Side-chain swaps in a minibinder for a CopG-domain protein

The target was a ribbon-helix-helix protein of the CopG type from Gammaproteobacteria.

Target sequence: MTERIRINLSVDKEMNDLLAELAELTGRPKTTIVKDFLDNMQPAMEMTRDGLKALKDNKSISPALQNMINLVEDGMKEMNEFNQEVK

Its binding site was mostly helical and lay toward the C-terminal end of the chain, where methionines, leucines and valines were interspersed with polar and charged residues. The starting design was an 81-residue minibinder that met this surface with three helices.

Starting design: QSVKEKINILKMRTKFHVSTIGGVGGDYKLTKKLLRKVDMYFDMVDKVRKKIAGSPKLSERLLKKVTRKANTFMEEFVANL

The two are predicted to dock like this:
């Protein structure tokens, strides 16, 4: 249950300096800041994993990215309509 | 935590999905276009959030509603393949 597996990461100087500054400002280790970020992303990683499995097992449509463009354009239309209701 | 932080997390999750799927698919031109459109969507969400937050009469209820709309978008977006 509490067993932790270590992974090794290399980051550039700019990222490390940012992490060091955040660590100083928050009083938390750099590794905790990174781990919290990964934990927040876990739901998205799980859904993307499932999507990648479906893509590998199916003859996926080459324009899947185009379908995603259509979805974001629909989302922008819906958000614009909501914005007009907020006066 | 805060509505702004929740929206930023939704944005990061959406962009992670696009970048990862696009990287495997190898269509970098459409991936770049899609990432730009996702940025535009979340810019709109942030502008609406700021509008609600800047109004003395508008409520936490409207902040929750904009957050829910952005979350629903992300869920539909990442589920569609």

All structures and outcomes here were computed: a structure prediction model's rating of the interface, rather than an experiment, decided each result. Each trial made one swap in the reference, the best design up to that point, and was compared with it.

The first trial was L30Q, in the binder's second helix, where the leucine lay against target L65 and I69. The predicted ranking was essentially unchanged, and leucine stayed. Glutamine reached the same target residues, while binder I21 picked up target L55. The methylene groups of glutamine probably supplied enough of the nonpolar contact that leucine had made.

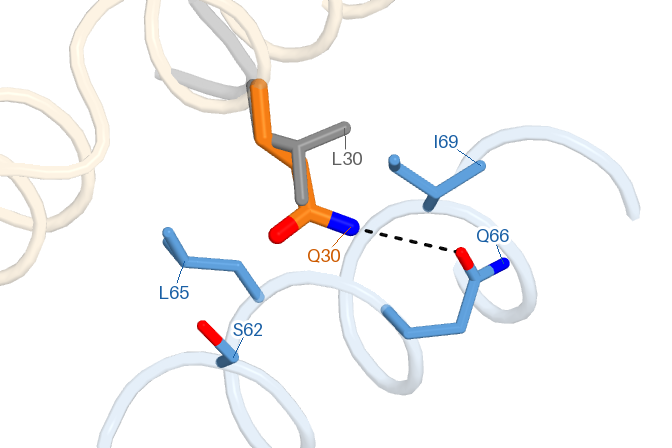
The L30Q swap beside target L65 and I69, with the old side chain in gray, the new one in orange and target residues in blue. Dashes in these pictures mark polar contacts in a single prediction; the text goes by what most predictions agree on, which may be fewer bonds.

In the third helix, F73Q replaced a phenylalanine that rested on target V72. The variant was expected to be a stronger binder and became the reference. Glutamine formed a hydrogen bond to the backbone of target L71, and binder I9, H17 and F77 gained contacts with target N40, M47 and L71, respectively. A side chain with a polar tip may have suited this spot, though the gain could also have come from small adjustments across the interface.

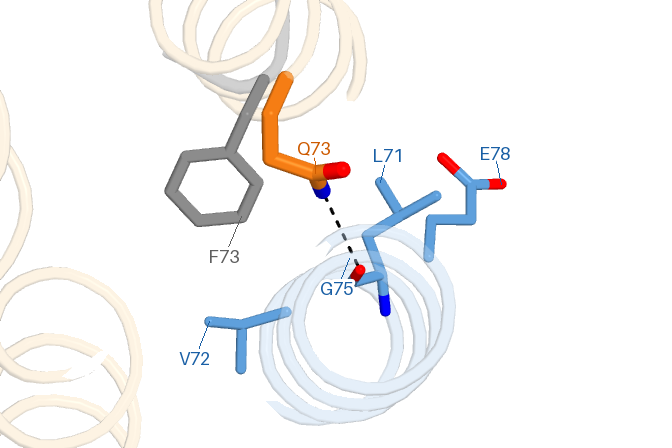
The F73Q swap, shown with target L71, V72, G75 and E78.

The next trial, F16N, changed a first-helix phenylalanine whose ring lay among target M41, A44, M45 and T48. The result was a large predicted loss, and the swap was discarded. Asparagine kept no consistent contact with the target, and binder I9 and K69 lost their contacts with target N40 and F82. A short, polar amide presumably could neither fill the space left by the ring nor match the nonpolar methionines around it.

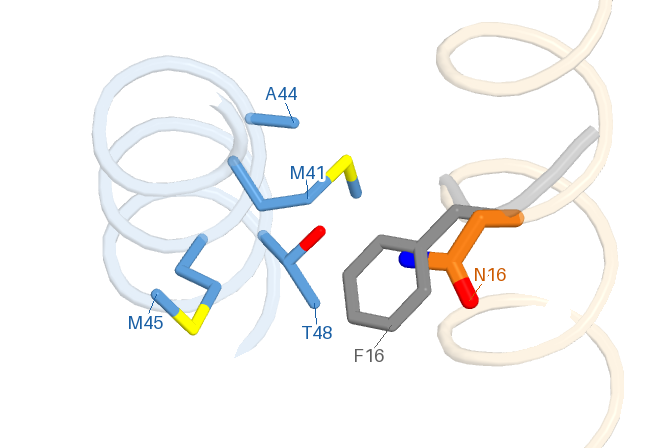
The F16N swap, shown with target M41, A44, M45 and T48.

Farther along that helix, V24I added one carbon to a valine that touched target L52 and L55. This design ranked lower, so valine was retained. Isoleucine met the same leucines, and the only contact lost was a distant one, between binder I9 and target N40. The fit may have been too close for extra bulk, but the contacts did not establish a cause.

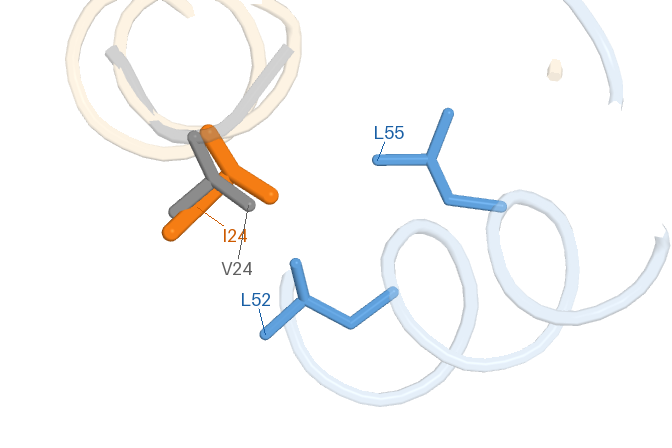
The V24I swap, shown with target L52 and L55.

M12A shortened a first-helix methionine that reached target F37. The alanine variant was a poorer predicted binder and was set aside. Its methyl group only grazed target M41 and no longer met F37. The long, flexible methionine had probably covered nonpolar surface beyond the reach of so small a residue.

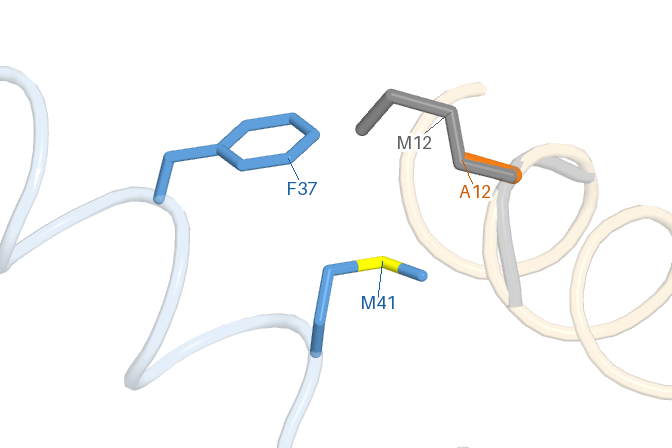
The M12A swap, shown with target F37 and M41.

Another binder methionine, in the second helix, lay against target M76, M79 and N80, and M44Q exchanged it for glutamine. A predicted gain followed, and this design took over as the reference. Glutamine kept those neighbors and added a hydrogen bond to the backbone of target M76, while binder K69 formed a salt bridge with target E78. The new bonds were not necessarily the cause, since the benefit might have come simply from removing a bulky, nonpolar side chain from a partly polar setting.

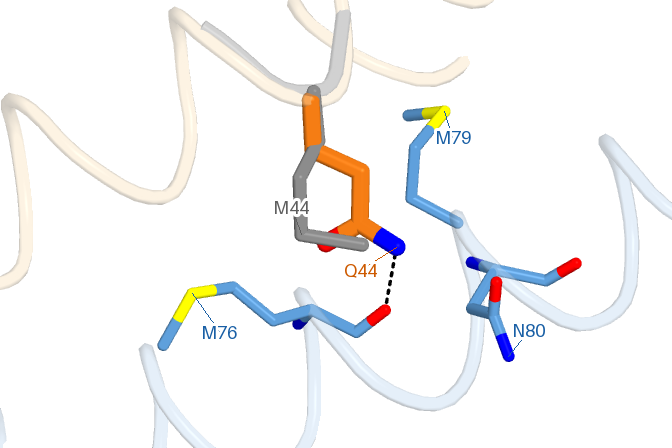
The M44Q swap, shown with target M76, M79 and N80.

Back in the first helix, H17L replaced a histidine that touched target M47 and made a hydrogen bond to target T48. The design ranked higher, and leucine was carried forward along with Q73 and Q44. It gave up the hydrogen bond and made nonpolar contact with both M47 and T48. Elsewhere, binder R13, L58 and R61 gained contacts with target M41, V86 and F82, while binder T20, I21 and Q44 lost theirs with target L52, I61 and N80. A methionine and the methyl group of a threonine plausibly offered leucine more than the polar bond had been worth.

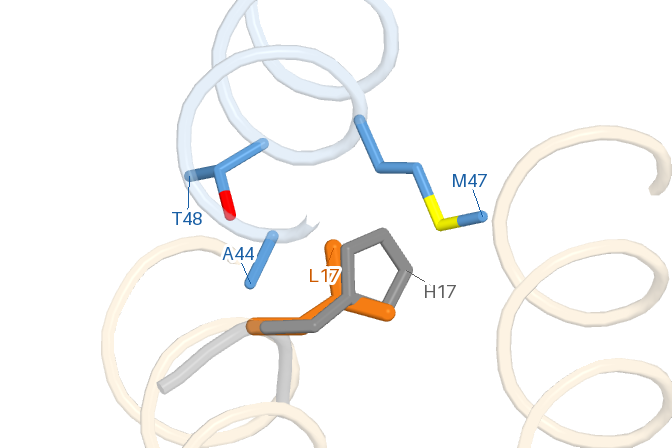
The H17L swap, shown with target A44, M47 and T48.

Q44G removed the binder side chain that touched target M76 and M79 and bonded to the M76 backbone. Predicted binding held about level, and the reference stood. Glycine made only a glancing contact with target M79, while binder M40 came to rest on target M76. The glutamine's hydrogen bond therefore seemed dispensable, which suggested that the earlier gain owed more to losing methionine than to acquiring an amide.

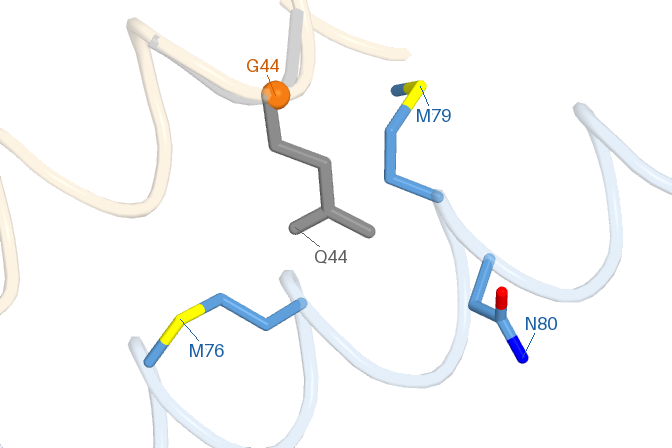
The Q44G swap, shown with target M76, M79 and N80.

K33E reversed the charge of a second-helix lysine that leaned on target I69. There was neither a predicted gain nor a loss, and lysine was kept. Glutamate also touched I69; binder M40 gained target M76, and binder L17 lost target T48. Since isoleucine is uncharged, the contact probably relied on the hydrocarbon stem that lysine and glutamate share.

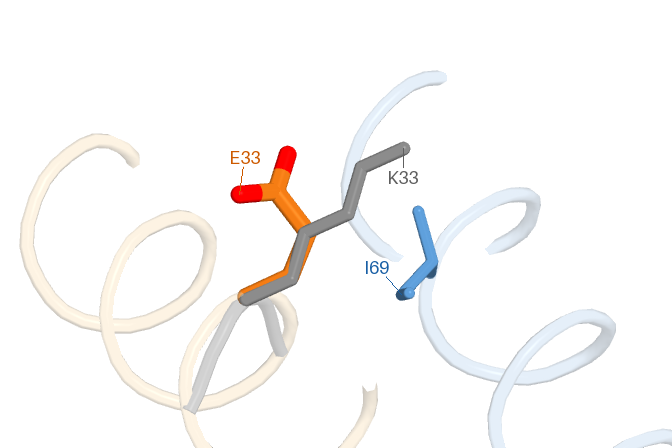
The K33E swap, shown with target I69.

In the same helix, Y41N put a small amide in place of a tyrosine lying over target G75 and M76. The two designs ranked about equally, leaving the reference as it was. Asparagine touched target V72 and M76, and binder L30 and M40 gained contacts with target I69 and M76, although binder K69 left target G75. Neighboring side chains may have made up for the missing ring.

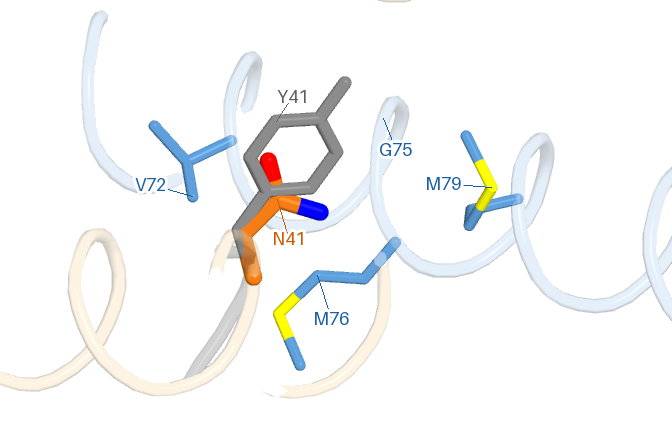
The Y41N swap, shown with target V72, G75, M76 and M79.

R13L altered a first-helix arginine that ran past target M41, P43 and A44 and donated a hydrogen bond to the backbone of target N40. The variant was expected to be a much weaker binder and was dropped. Leucine retained M41 and A44 but lost both P43 and the hydrogen bond, and binder M12 also parted from target M41. Arginine's length and polar tip probably held this end of the helix in place, although the swap could not separate the roles of reach, charge and hydrogen bonding.

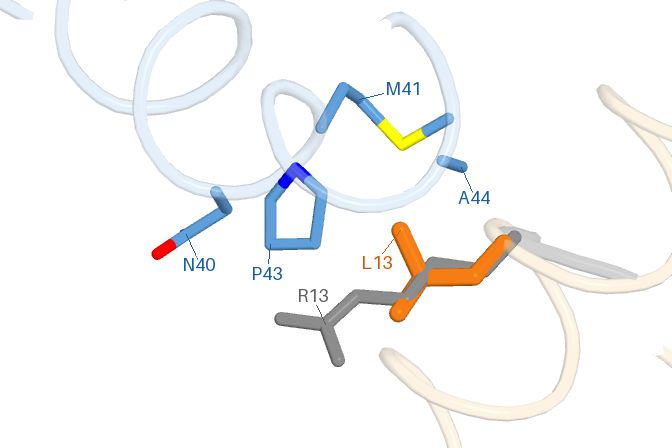
The R13L swap, shown with target N40, M41, P43 and A44.

Q44R introduced a long, charged side chain where the binder's glutamine touched target M76 and M79 and bonded to the M76 backbone. The ranking hardly moved, and glutamine remained. Arginine kept both methionine contacts and made its hydrogen bond to target N80 instead, while binder Q73 regained a bond to the backbone of target L71. With glycine, glutamine and arginine all comparable, this position appeared to need no particular interaction.

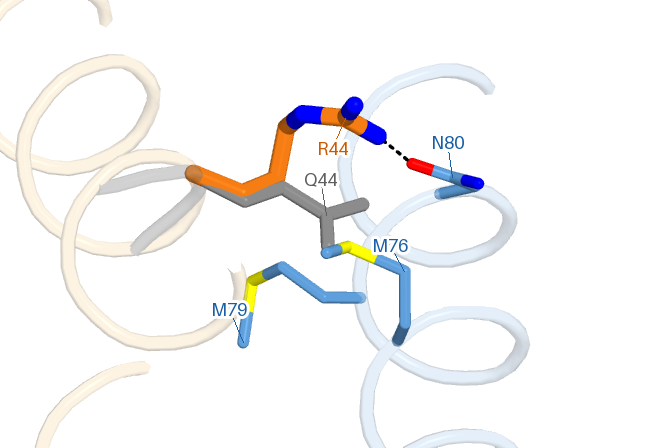
The Q44R swap, shown with target M76, M79 and N80.

Y41F took the hydroxyl off the binder tyrosine that covered target G75 and M76. This was an equivalent predicted binder and was not adopted. Phenylalanine occupied the same surface. Binder K51 added a hydrogen bond to the backbone of target V86, and binder K69 traded contact with target G75 for contact with E78. Taken with the asparagine result, this implied that neither the hydroxyl nor the ring was essential.

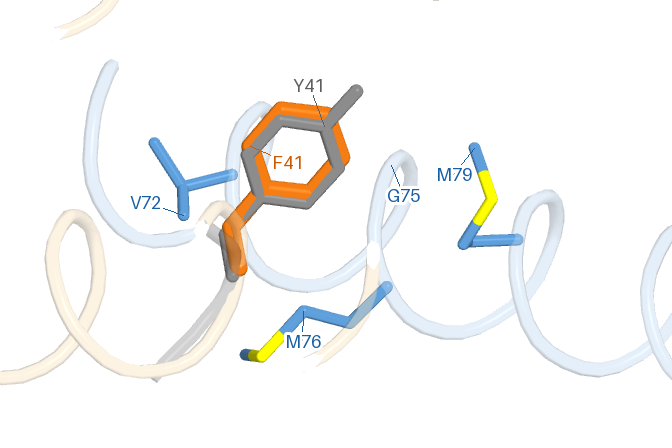
The Y41F swap, shown with target V72, G75, M76 and M79.

K33L made the binder lysine beside target I69 fully nonpolar. The prediction showed no clear difference, so the reference was unchanged. Leucine touched I69 too, and no other contacts shifted. Positive, negative and neutral residues had all served equally, as might be expected of a modest contact at the rim of an interface.

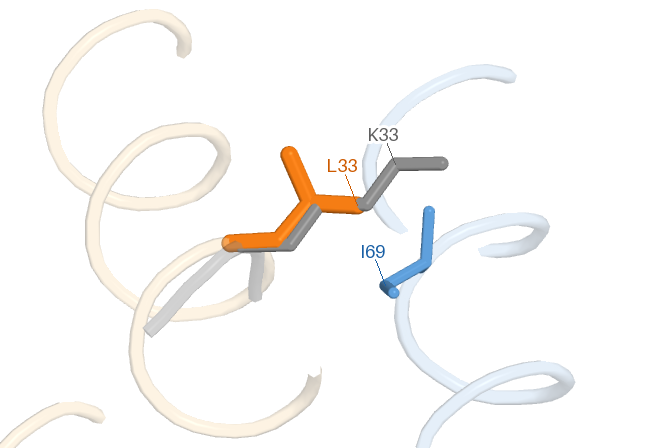
The K33L swap, shown with target I69.

Q73Y returned a ring to the third helix, where the reference's glutamine lay against target L71 and V72. The variant ranked alongside the reference without displacing it. Tyrosine kept these contacts and extended to target M68. Binder M40 and V78 gained target M76 and G51, while binder F16, L17 and K69 lost target A44, T48 and G75. A ring was evidently acceptable here. Glutamine and tyrosine share a polar tip that phenylalanine lacks, which might explain the pattern, though no lasting hydrogen bond confirmed it.

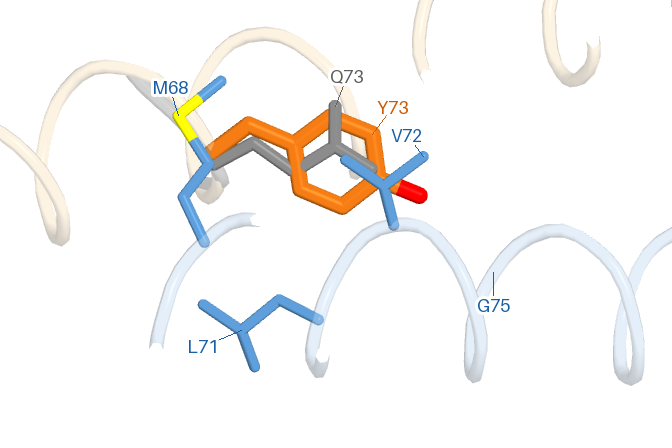
The Q73Y swap, shown with target M68, L71, V72 and G75.

I52M lengthened a second-helix isoleucine that touched target V86. Predicted binding was much the same, and isoleucine stayed. Methionine reached target F82 as well as V86, but the added contact, near the end of the site, apparently contributed little.

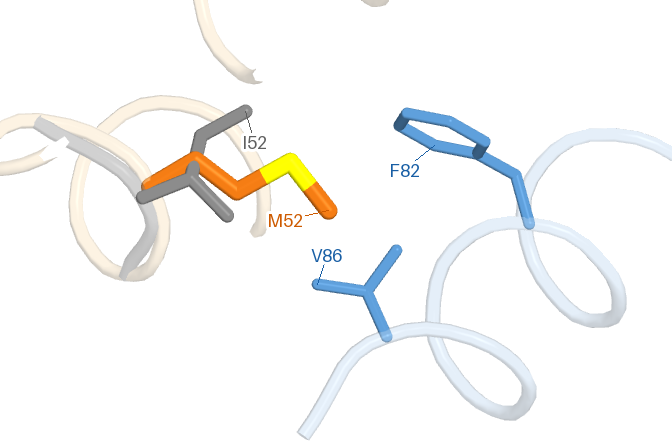
The I52M swap, shown with target F82 and V86.

The best design overall combined H17L, M44Q and F73Q. It ranked far higher than the starting design, and its interface was predicted with confidence.

Final design: QSVKEKINILKMRTKFLVSTIGGVGGDYKLTKKLLRKVDMYFDQVDKVRKKIAGSPKLSERLLKKVTRKANTQMEEFVANL

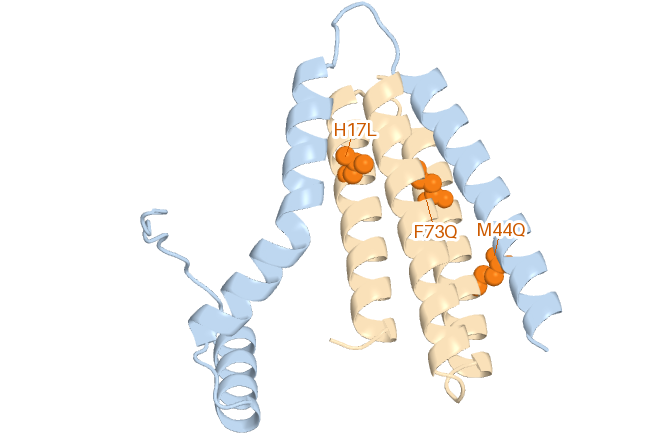
The final complex, with the target in pale blue, the binder in pale orange and the side chains that differ from the start as orange spheres.

The predictions favored a binder whose first helix fitted closely against the target from about F37 to L55. They called for a large nonpolar residue such as F16 among target M41, A44, M45 and T48, and for R13 reaching the target's N40 backbone. They also favored the long M12 near target F37 and M41, leucine over histidine at binder position 17 against target M47 and T48, and the compact V24 against target L52 and L55. The swaps to avoid were those that shortened binder residue 12, 13 or 16 or enlarged residue 24.

On the other helices, the predictions preferred glutamine or tyrosine to phenylalanine at binder position 73, beside target L71 and V72. Methionine was best avoided at binder position 44, where glutamine, arginine and glycine ranked alike. Binder positions 30, 33, 41 and 52 tolerated every replacement tried, and an extra contact there brought no predicted gain.